Q: What surface of the target, a hydrogenase maturation protease from Chloroflexota, does this 64-residue minibinder cover?

Target: MGKIRDTEVKKSPRTLILGIGNPILRDDRVGHLLVQILRSRFSGPGIEFQETSKAGLNLAELLAGFDSAIVIDAIQNGGIPGEVYCLKPRAFSSQKANQSDQHRTGLLQALELGKSLGWPMPEDVTIVAIEAEDATSFGEDLTPAVEKAIPVALDKILHLLESRQEQPDETPVKKTRTKQSVAMKSVDFRR

Starting binder: HYKILLYLINSVIYDLNDIKDIIEEMKKEGDLSPVMREAIRKELKENIKEAIKTIKAIIKVLKQ

Structure prediction before any mutation:
Amino acid sequence: MGKIRDTEVKKSPRTLILGIGNPILRDDRVGHLLVQILRSRFSGPGIEFQETSKAGLNLAELLAGFDSAIVIDAIQNGGIPGEVYCLKPRAFSSQKANQSDQHRTGLLQALELGKSLGWPMPEDVTIVAIEAEDATSFGEDLTPAVEKAIPVALDKILHLLESRQEQPDETPVKKTRTKQSVAMKSVDFRR
Amino acid sequence: HYKILLYLINSVIYDLNDIKDIIEEMKKEGDLSPVMREAIRKELKENIKEAIKTIKAIIKVLKQ
Repeated sequence: MGKIRDTEVKKSPRTLILGIGNPILRDDRVGHLLVQILRSRFSGPGIEFQETSKAGLNLAELLAGFDSAIVIDAIQNGGIPGEVYCLKPRAFSSQKANQSDQHRTGLLQALELGKSLGWPMPEDVTIVAIEAEDATSFGEDLTPAVEKAIPVALDKILHLLESRQEQPDETPVKKTRTKQSVAMKSVDFRR
Repeated sequence: HYKILLYLINSVIYDLNDIKDIIEEMKKEGDLSPVMREAIRKELKENIKEAIKTIKAIIKVLKQ
């Protein structure tokens, strides 16, 4: 007989789309901007949008109670500025601490902290990471390379949202039509 | 207890490092606009408040 847990027996899963970063440090604002764009153009049952510059305990509190999370964050990992990755929290190569690695280390630590405190933490967390060019200078303007990454990042986030609408046990058939074509028509970066 | 305490301590360290990085960048910048100075103050205050909250959580765990 299968187990039924109160934290797992929800008819509509709750997903947090979370933009992490410091909005006064140029490219480190990109997660906040993407959340702002998504909030204005997209909604769905059980989908919530938040922006934060918090880490540790306070980040754990934000994540608690969601079944899944899509975390948008800028990275400085020596890659090509503006590249967009979809990563799992433990897939971070954090052997060498970069300046932006603090956010990703903080996310993993926040998830583990919440679990250690007995909080209902999301089991399905994906990081949409954008390689930053400048995330240390004061300013609200993105660098051109990161600005050009916005459409790619939006597309990846929308794909993740569509794949998370599937019920694991009640819909073994994977024939769900994606909404990406509709969402892509609504995305307009040039105005 | 020790695992939770280490996670909480690391959370304080992250908040303090953010404060340090902001202050170091302020030393490098010449003139900051009044709007940017206020935004920086808000970020510093938020990081300090988060660190204090986490320190209080450490104290609570130690009392158990």

A: Its two helices lie across the target's loops around Ile24, Lys54 and Phe138, and the helical stretches from Leu57 to Glu61 and Gln109 to Leu117. All structures and changes in binding here come from computation, not measurement. Each mutant is built on, and compared with, the best binder so far: the incumbent.

Q: The first mutant is I4M+D18K+E50P. The binder's Ile4 rests on the target's Ser116 and Leu117, Asp18 grazes Ser53, and Glu50 lies against Lys54 and hydrogen-bonds to Asn58. What happens?

A: It is predicted to bind worse, and no reliable pose emerges. Proline may disrupt the second helix, though the other mutations could contribute.

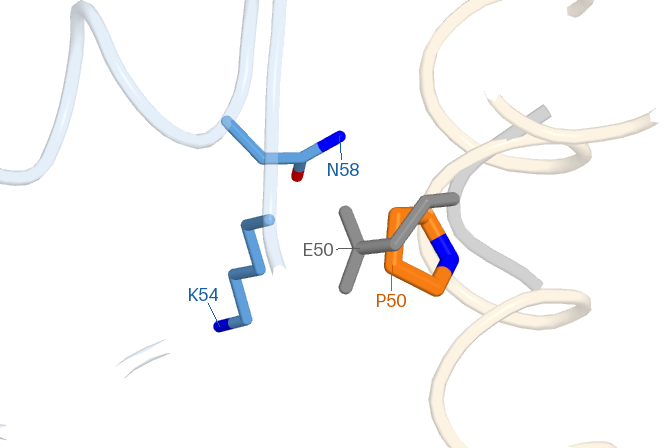
E50P beside the target's Lys54 and Asn58, with the old side chain gray, the new one orange and target residues blue. Here and below, any dashes link polar atoms that lie close in one sampled model; the text counts only contacts that most of the models share.

Q: What about E25Q? Glu25, in the first helix, lies against the target's Thr136, Ser137 and Phe138.

A: Predicted affinity rises, making this the incumbent. Gln25 keeps Thr136 and Phe138, and the binder's Glu29 gains a hydrogen bond to the Phe138 backbone, although Glu50 loses its bond to Asn58. Removing a negative charge may help the helix settle against this loop.

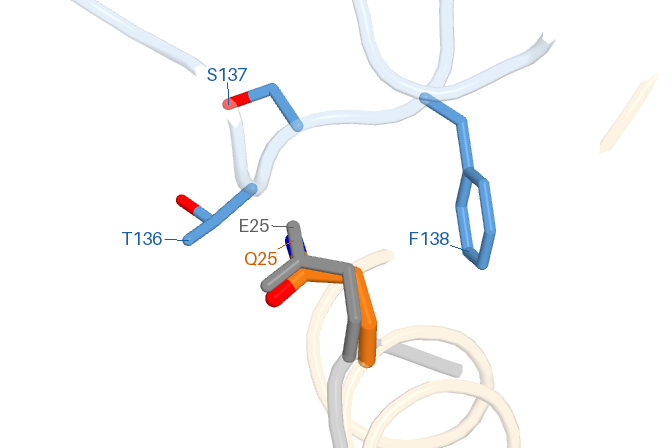
E25Q with the target's Thr136, Ser137 and Phe138.

Q: And E50M, where the glutamate rests on the target's Lys54 and Asn58?

A: Predicted affinity is about the same, so Glu50 stays. Methionine touches the same residues, suggesting that the charge matters little here.

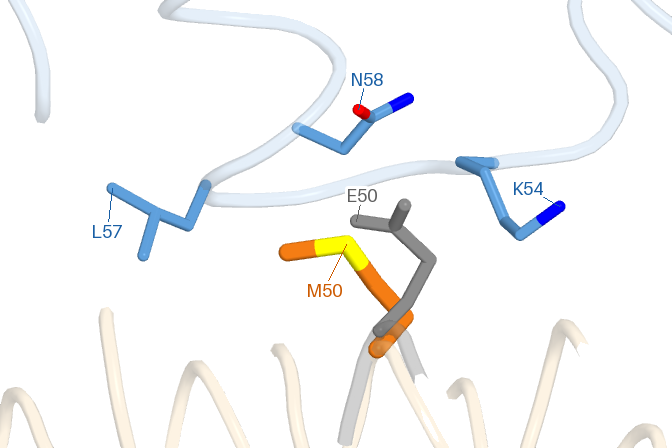
E50M near the target's Lys54, Leu57 and Asn58.

Q: How does I4T fare? Ile4 sits near the binder's N-terminus, against the target's Ser116 and Leu117.

A: It is favored by the calculation and carried forward. Thr4 still touches Leu117 and now hydrogen-bonds to both the side chain and backbone of Ser116. Threonine is branched like isoleucine, but its hydroxyl probably suits this partly polar spot better.

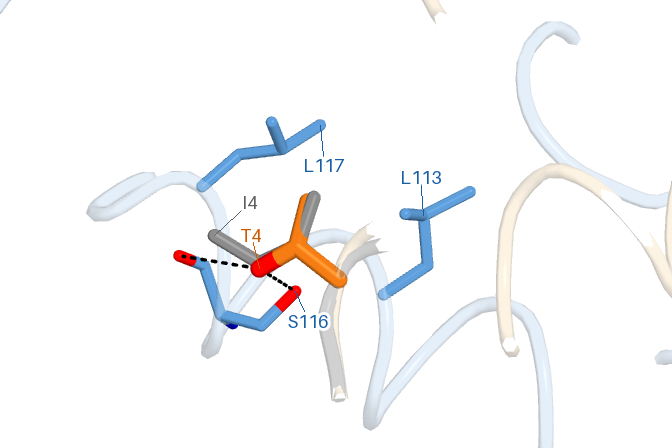
I4T near the target's Leu113, Ser116 and Leu117, with the old binder laid onto the new pose.

Q: In the second helix, Asn47 only brushes the target's Lys54. What does N47D do?

A: Predicted binding hardly changes, and the incumbent stands. Asp47 forms a salt bridge with Lys54, and the binder's Met36 picks up Ile24. The charge pair may only repay the cost of shedding water.

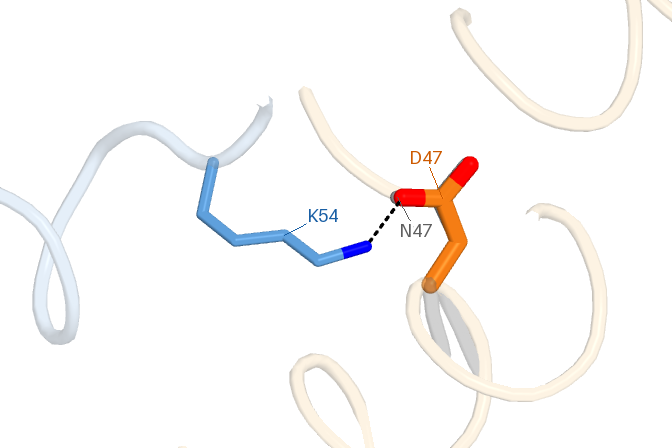
N47D with the target's Lys54.

Q: And I13L, at a first-helix position with no lasting target contact?

A: The calculation has no real preference, so Ile13 remains. Leucine makes no steady contact either, and is chemically very similar.

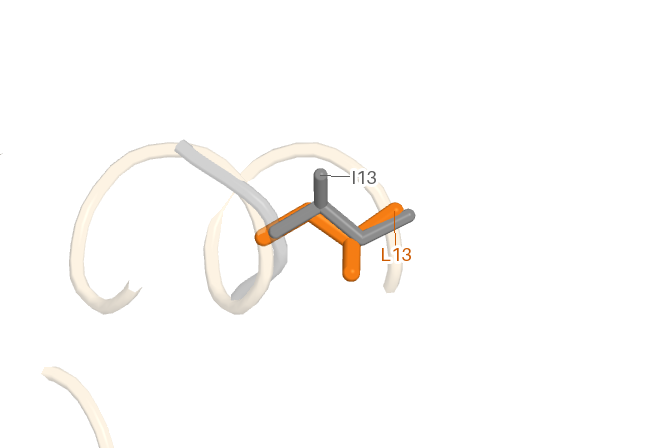
I13L, with no target residue close enough to be drawn.

Q: Take I40M+N47E+K60L. Ile40 sits against the target's Ile24 and Phe138, Asn47 grazes Lys54, and Lys60 has no regular partner.

A: This is expected to be a far weaker binder, and no dependable pose is found. Flexible methionine may fit that hydrophobic patch less well than compact isoleucine, but its effect cannot be separated from the others.

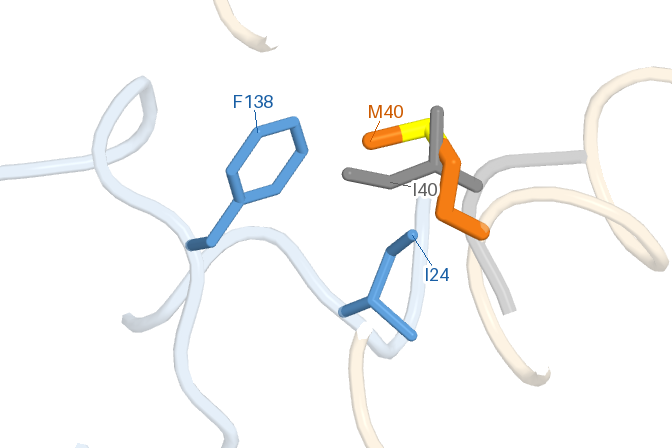
I40M with the target's Ile24 and Phe138.

Q: What of Y7L+A39L+E50W? Tyr7 currently touches the target's Glu112, Leu113 and Ser116, Ala39 skims Ile24, and Glu50 meets Lys54 and Asn58.

A: It is predicted to bind better and becomes the incumbent. Leu7 nestles against Gln109, Glu112 and Leu113, Leu39 reaches Ile24, and Trp50 spreads across Lys54, Leu57, Asn58 and Glu61. The binder's Asn47 also settles against Lys54. Broader nonpolar contact plausibly helps, with the ring covering ground that methionine did not, but no mutation can be credited alone.

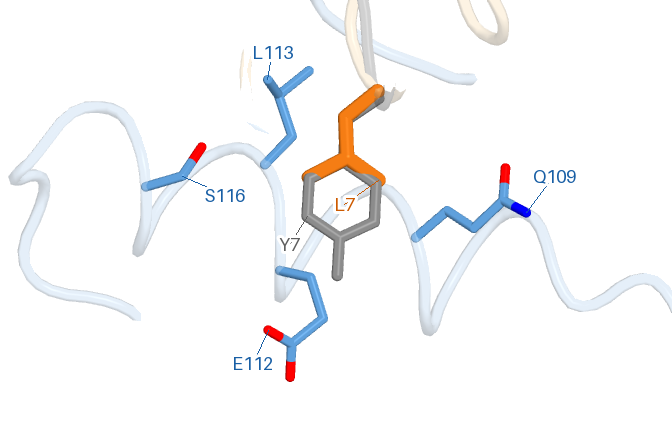
Y7L among the target's Gln109, Glu112, Leu113 and Ser116.

Q: Next is L7K+L8Q+S11D. Leu7 has those contacts, Leu8 touches the target's Leu113, and Ser11 sits on Gly56 while hydrogen-bonding to the Leu57 backbone.

A: Predicted affinity falls sharply, and the binder cannot be placed with confidence. Polar groups replace both leucines facing Leu113, and aspartate puts a charge close to the target's backbone. Either could be costly.

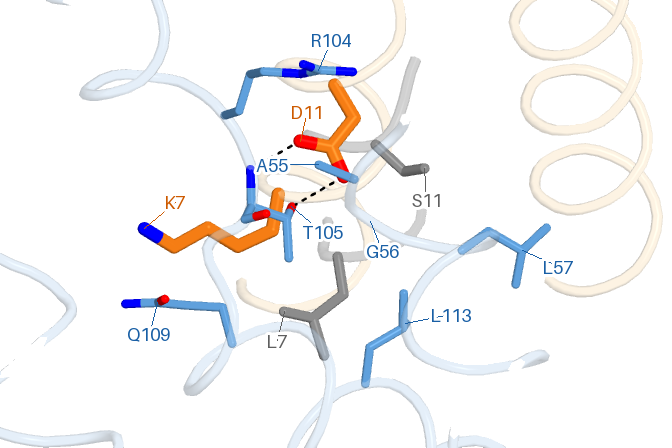
S11D and L7K near the target's Ala55, Gly56, Leu57, Arg104, Thr105, Gln109 and Leu113.

Q: How about L7M+L8M+K53I? It changes the same leucines, plus the binder's Lys53, which forms a salt bridge with the target's Glu61.

A: It is disfavored by the calculation. Met7 loses Gln109, Met8 trades Leu113 for Leu117, and Ile53 merely brushes Leu57. The binder's Glu46 gains contact with Lys54, but Glu61 loses both the salt bridge and Trp50. Altered packing, the missing charge pair, or both may be responsible.

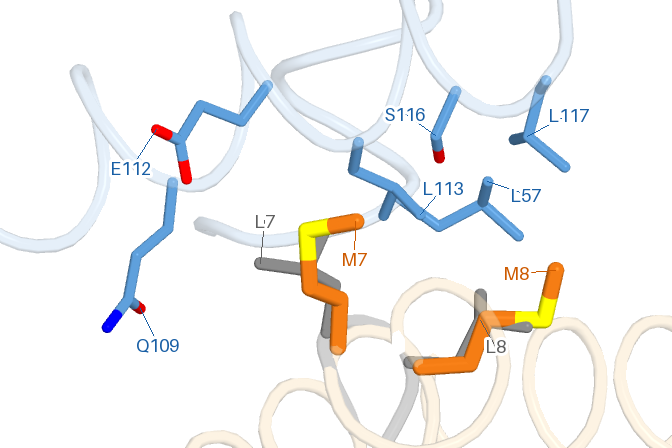
L7M and L8M near the target's Leu57, Gln109, Glu112, Leu113, Ser116 and Leu117.

Q: And L32H+I40W+T54I? Leu32, in the binder's loop, touches the target's Phe138, Ile40 touches Ile24 and Phe138, and Thr54 rests on Leu57.

A: It is predicted to bind much worse and yields no trustworthy pose. Tryptophan may crowd the patch around Phe138 while histidine makes it more polar, although neither is tested alone.

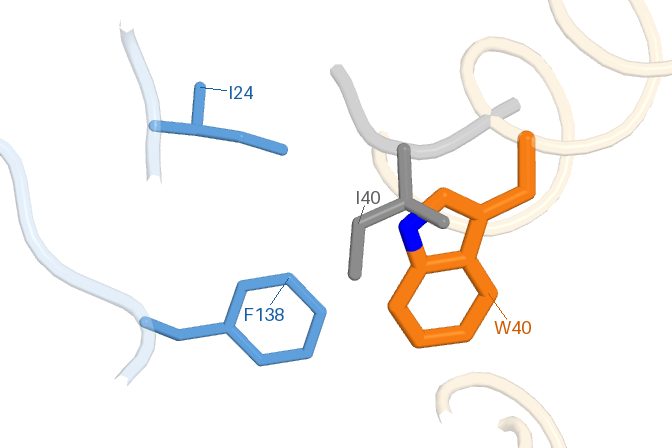
I40W with the target's Ile24 and Phe138.

Q: Consider E43R+K53E+T54Y. The binder's Glu43 lies on the target's Asn22 and Ile24 and hydrogen-bonds to Ser53. Its Lys53 pairs with Glu61, and its Thr54 meets Leu57.

A: The calculation strongly disfavors it. Arg43 keeps those partners and adds a bond to the Ser53 backbone, and Tyr54 bonds to the Ala55 backbone. However, Arg43 brings positive charge near the target's Lys54, Glu53 finds no partner, Asn47 leaves Lys54, and Trp50 loses Leu57 and Glu61. Mismatched charges and lost packing probably outweigh the new hydrogen bonds.

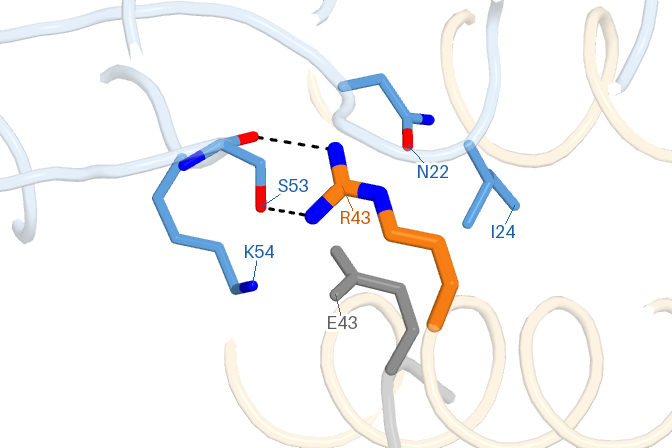
E43R among the target's Asn22, Ile24, Ser53 and Lys54.

Q: What happens with L8A+M26L+L39A? These residues touch the target's Leu113, Phe138 and Ile24, respectively.

A: Predicted affinity drops steeply. Leu26 keeps Phe138 and the binder's Asn10 gains Gln109, but the alanines scarcely reach their partners. Since earlier incumbents also had Ala39, suspicion falls more on the shortened side chain at 8, without clearing M26L.

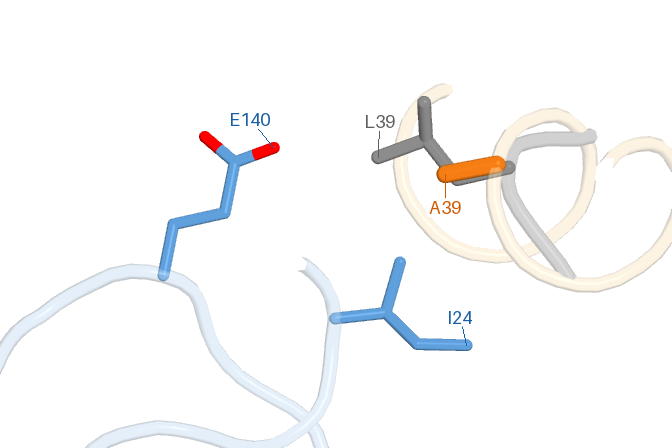
L39A near the target's Ile24 and Glu140.

Q: And M36I+L39G+E46G, all in the second helix? Met36 lies on the target's Phe138 and Gly139, Leu39 on Ile24, and Glu46 just brushes Lys54.

A: This is expected to be a stronger binder, and it takes over as incumbent. Ile36 adds Ile24 to the methionine's contacts, while the glycines hardly touch the target. Gln25 gains a hydrogen bond to the Thr136 backbone, and Glu43's backbone gains one to Lys54, which Trp50 no longer touches. Glycine usually destabilizes helices, so perhaps Ile36 compensates or the smaller residues allow a closer fit. Either way, Leu39 appears dispensable.

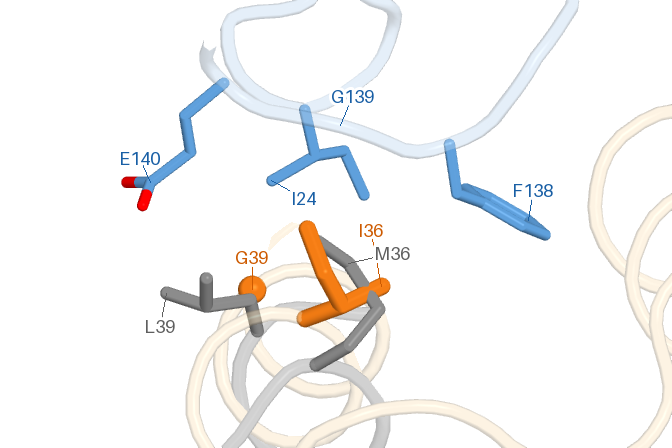
M36I and L39G near the target's Ile24, Phe138, Gly139 and Glu140.

Q: In N10F+L44I+I55L, none of the original residues has a steady target contact. What is the result?

A: Predicted affinity is essentially unchanged, and the incumbent stays. Phe10 only grazes the target's Gln109, while the conservative swaps remain off the interface.

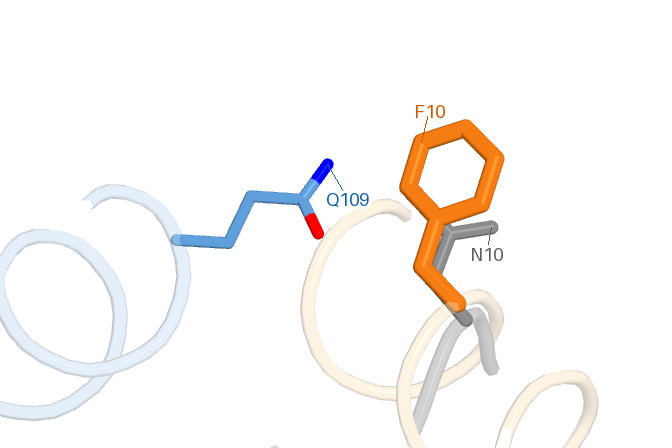
N10F beside the target's Gln109.

Q: What about K3S+L7F+E29D? Lys3 forms a salt bridge with the target's Glu112, Leu7 touches Gln109, Glu112 and Leu113, and Glu29 lies on Phe138 and bonds to its backbone.

A: It is expected to be a weaker binder. Ser3 loses the salt bridge, Phe7 loses Gln109, and Asp29 touches Phe138 without the hydrogen bond. Gln25's bond to Thr136 also goes. The shorter side chains at 3 and 29 probably cannot reach, though the ring may share the blame.

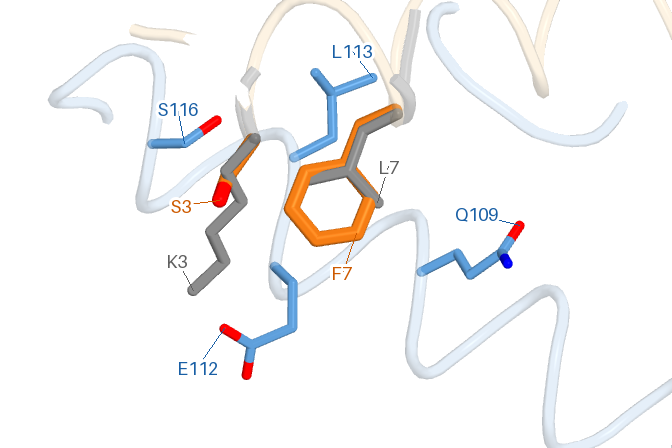
L7F and K3S near the target's Gln109, Glu112, Leu113 and Ser116.

Q: And L8D+Y14E+E29Y? Leu8 meets the target's Leu113, Tyr14 rests on Ala55, and Glu29 holds Phe138 as before.

A: It is predicted to bind far worse, with no credible pose. Placing carboxylates against nonpolar residues is a likely cause, and tyrosine may be unable to replace Glu29's hydrogen bond.

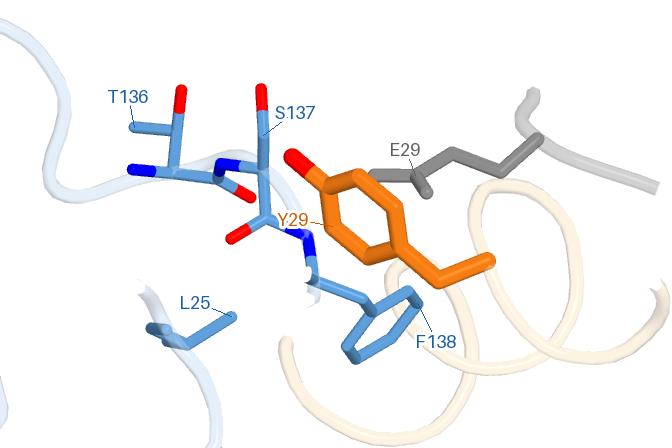
E29Y near the target's Leu25, Thr136, Ser137 and Phe138, with the mutant laid onto the earlier design's pose.

Q: Which design comes out best overall?

A: The incumbent carrying I4T+Y7L+E25Q+M36I+A39G+E46G+E50W relative to the start. It is predicted to bind far better than the starting binder, with a confidently modelled interface.

Final binder: HYKTLLLLINSVIYDLNDIKDIIEQMKKEGDLSPVIREGIRKELKGNIKWAIKTIKAIIKVLKQ

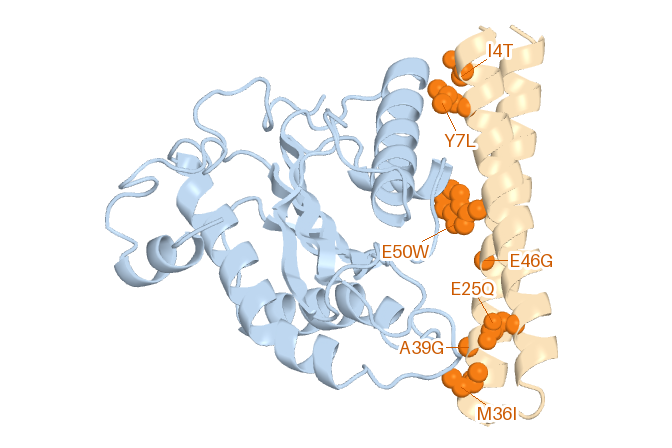
The final complex, with the target pale blue, the binder pale orange and side chains that differ from the start as orange spheres.

Q: What does this target want from a binder?

A: The predictions favor nonpolar packing bordered by well-placed polar groups. The target's Phe138 is surrounded by the binder's Ile22, Met26, Leu32, Ile36 and Ile40, with the last two also covering Ile24. Neutral Gln25 and long-reaching Glu29 bond to the backbone of the Phe138 loop.

At the target's Leu113 helix, they favor leucines at binder positions 7 and 8, threonine at 4 for Ser116, and Lys3 opposite Glu112. In between, small Ser11 bonds to the Leu57 backbone, Tyr14 covers Ala55, broad Trp50 lies over Leu57, Asn58 and Glu61, and acidic Glu43 pairs with the target's Lys54.

They argue against charged or undersized residues at 8, methionine or tryptophan at 40, positive charge near the target's Lys54, loss of the binder's Lys53, and proline within a helix. Those warnings all come from combined mutations, so the individual preferences are less certain than the predicted gains from Gln25 and Thr4.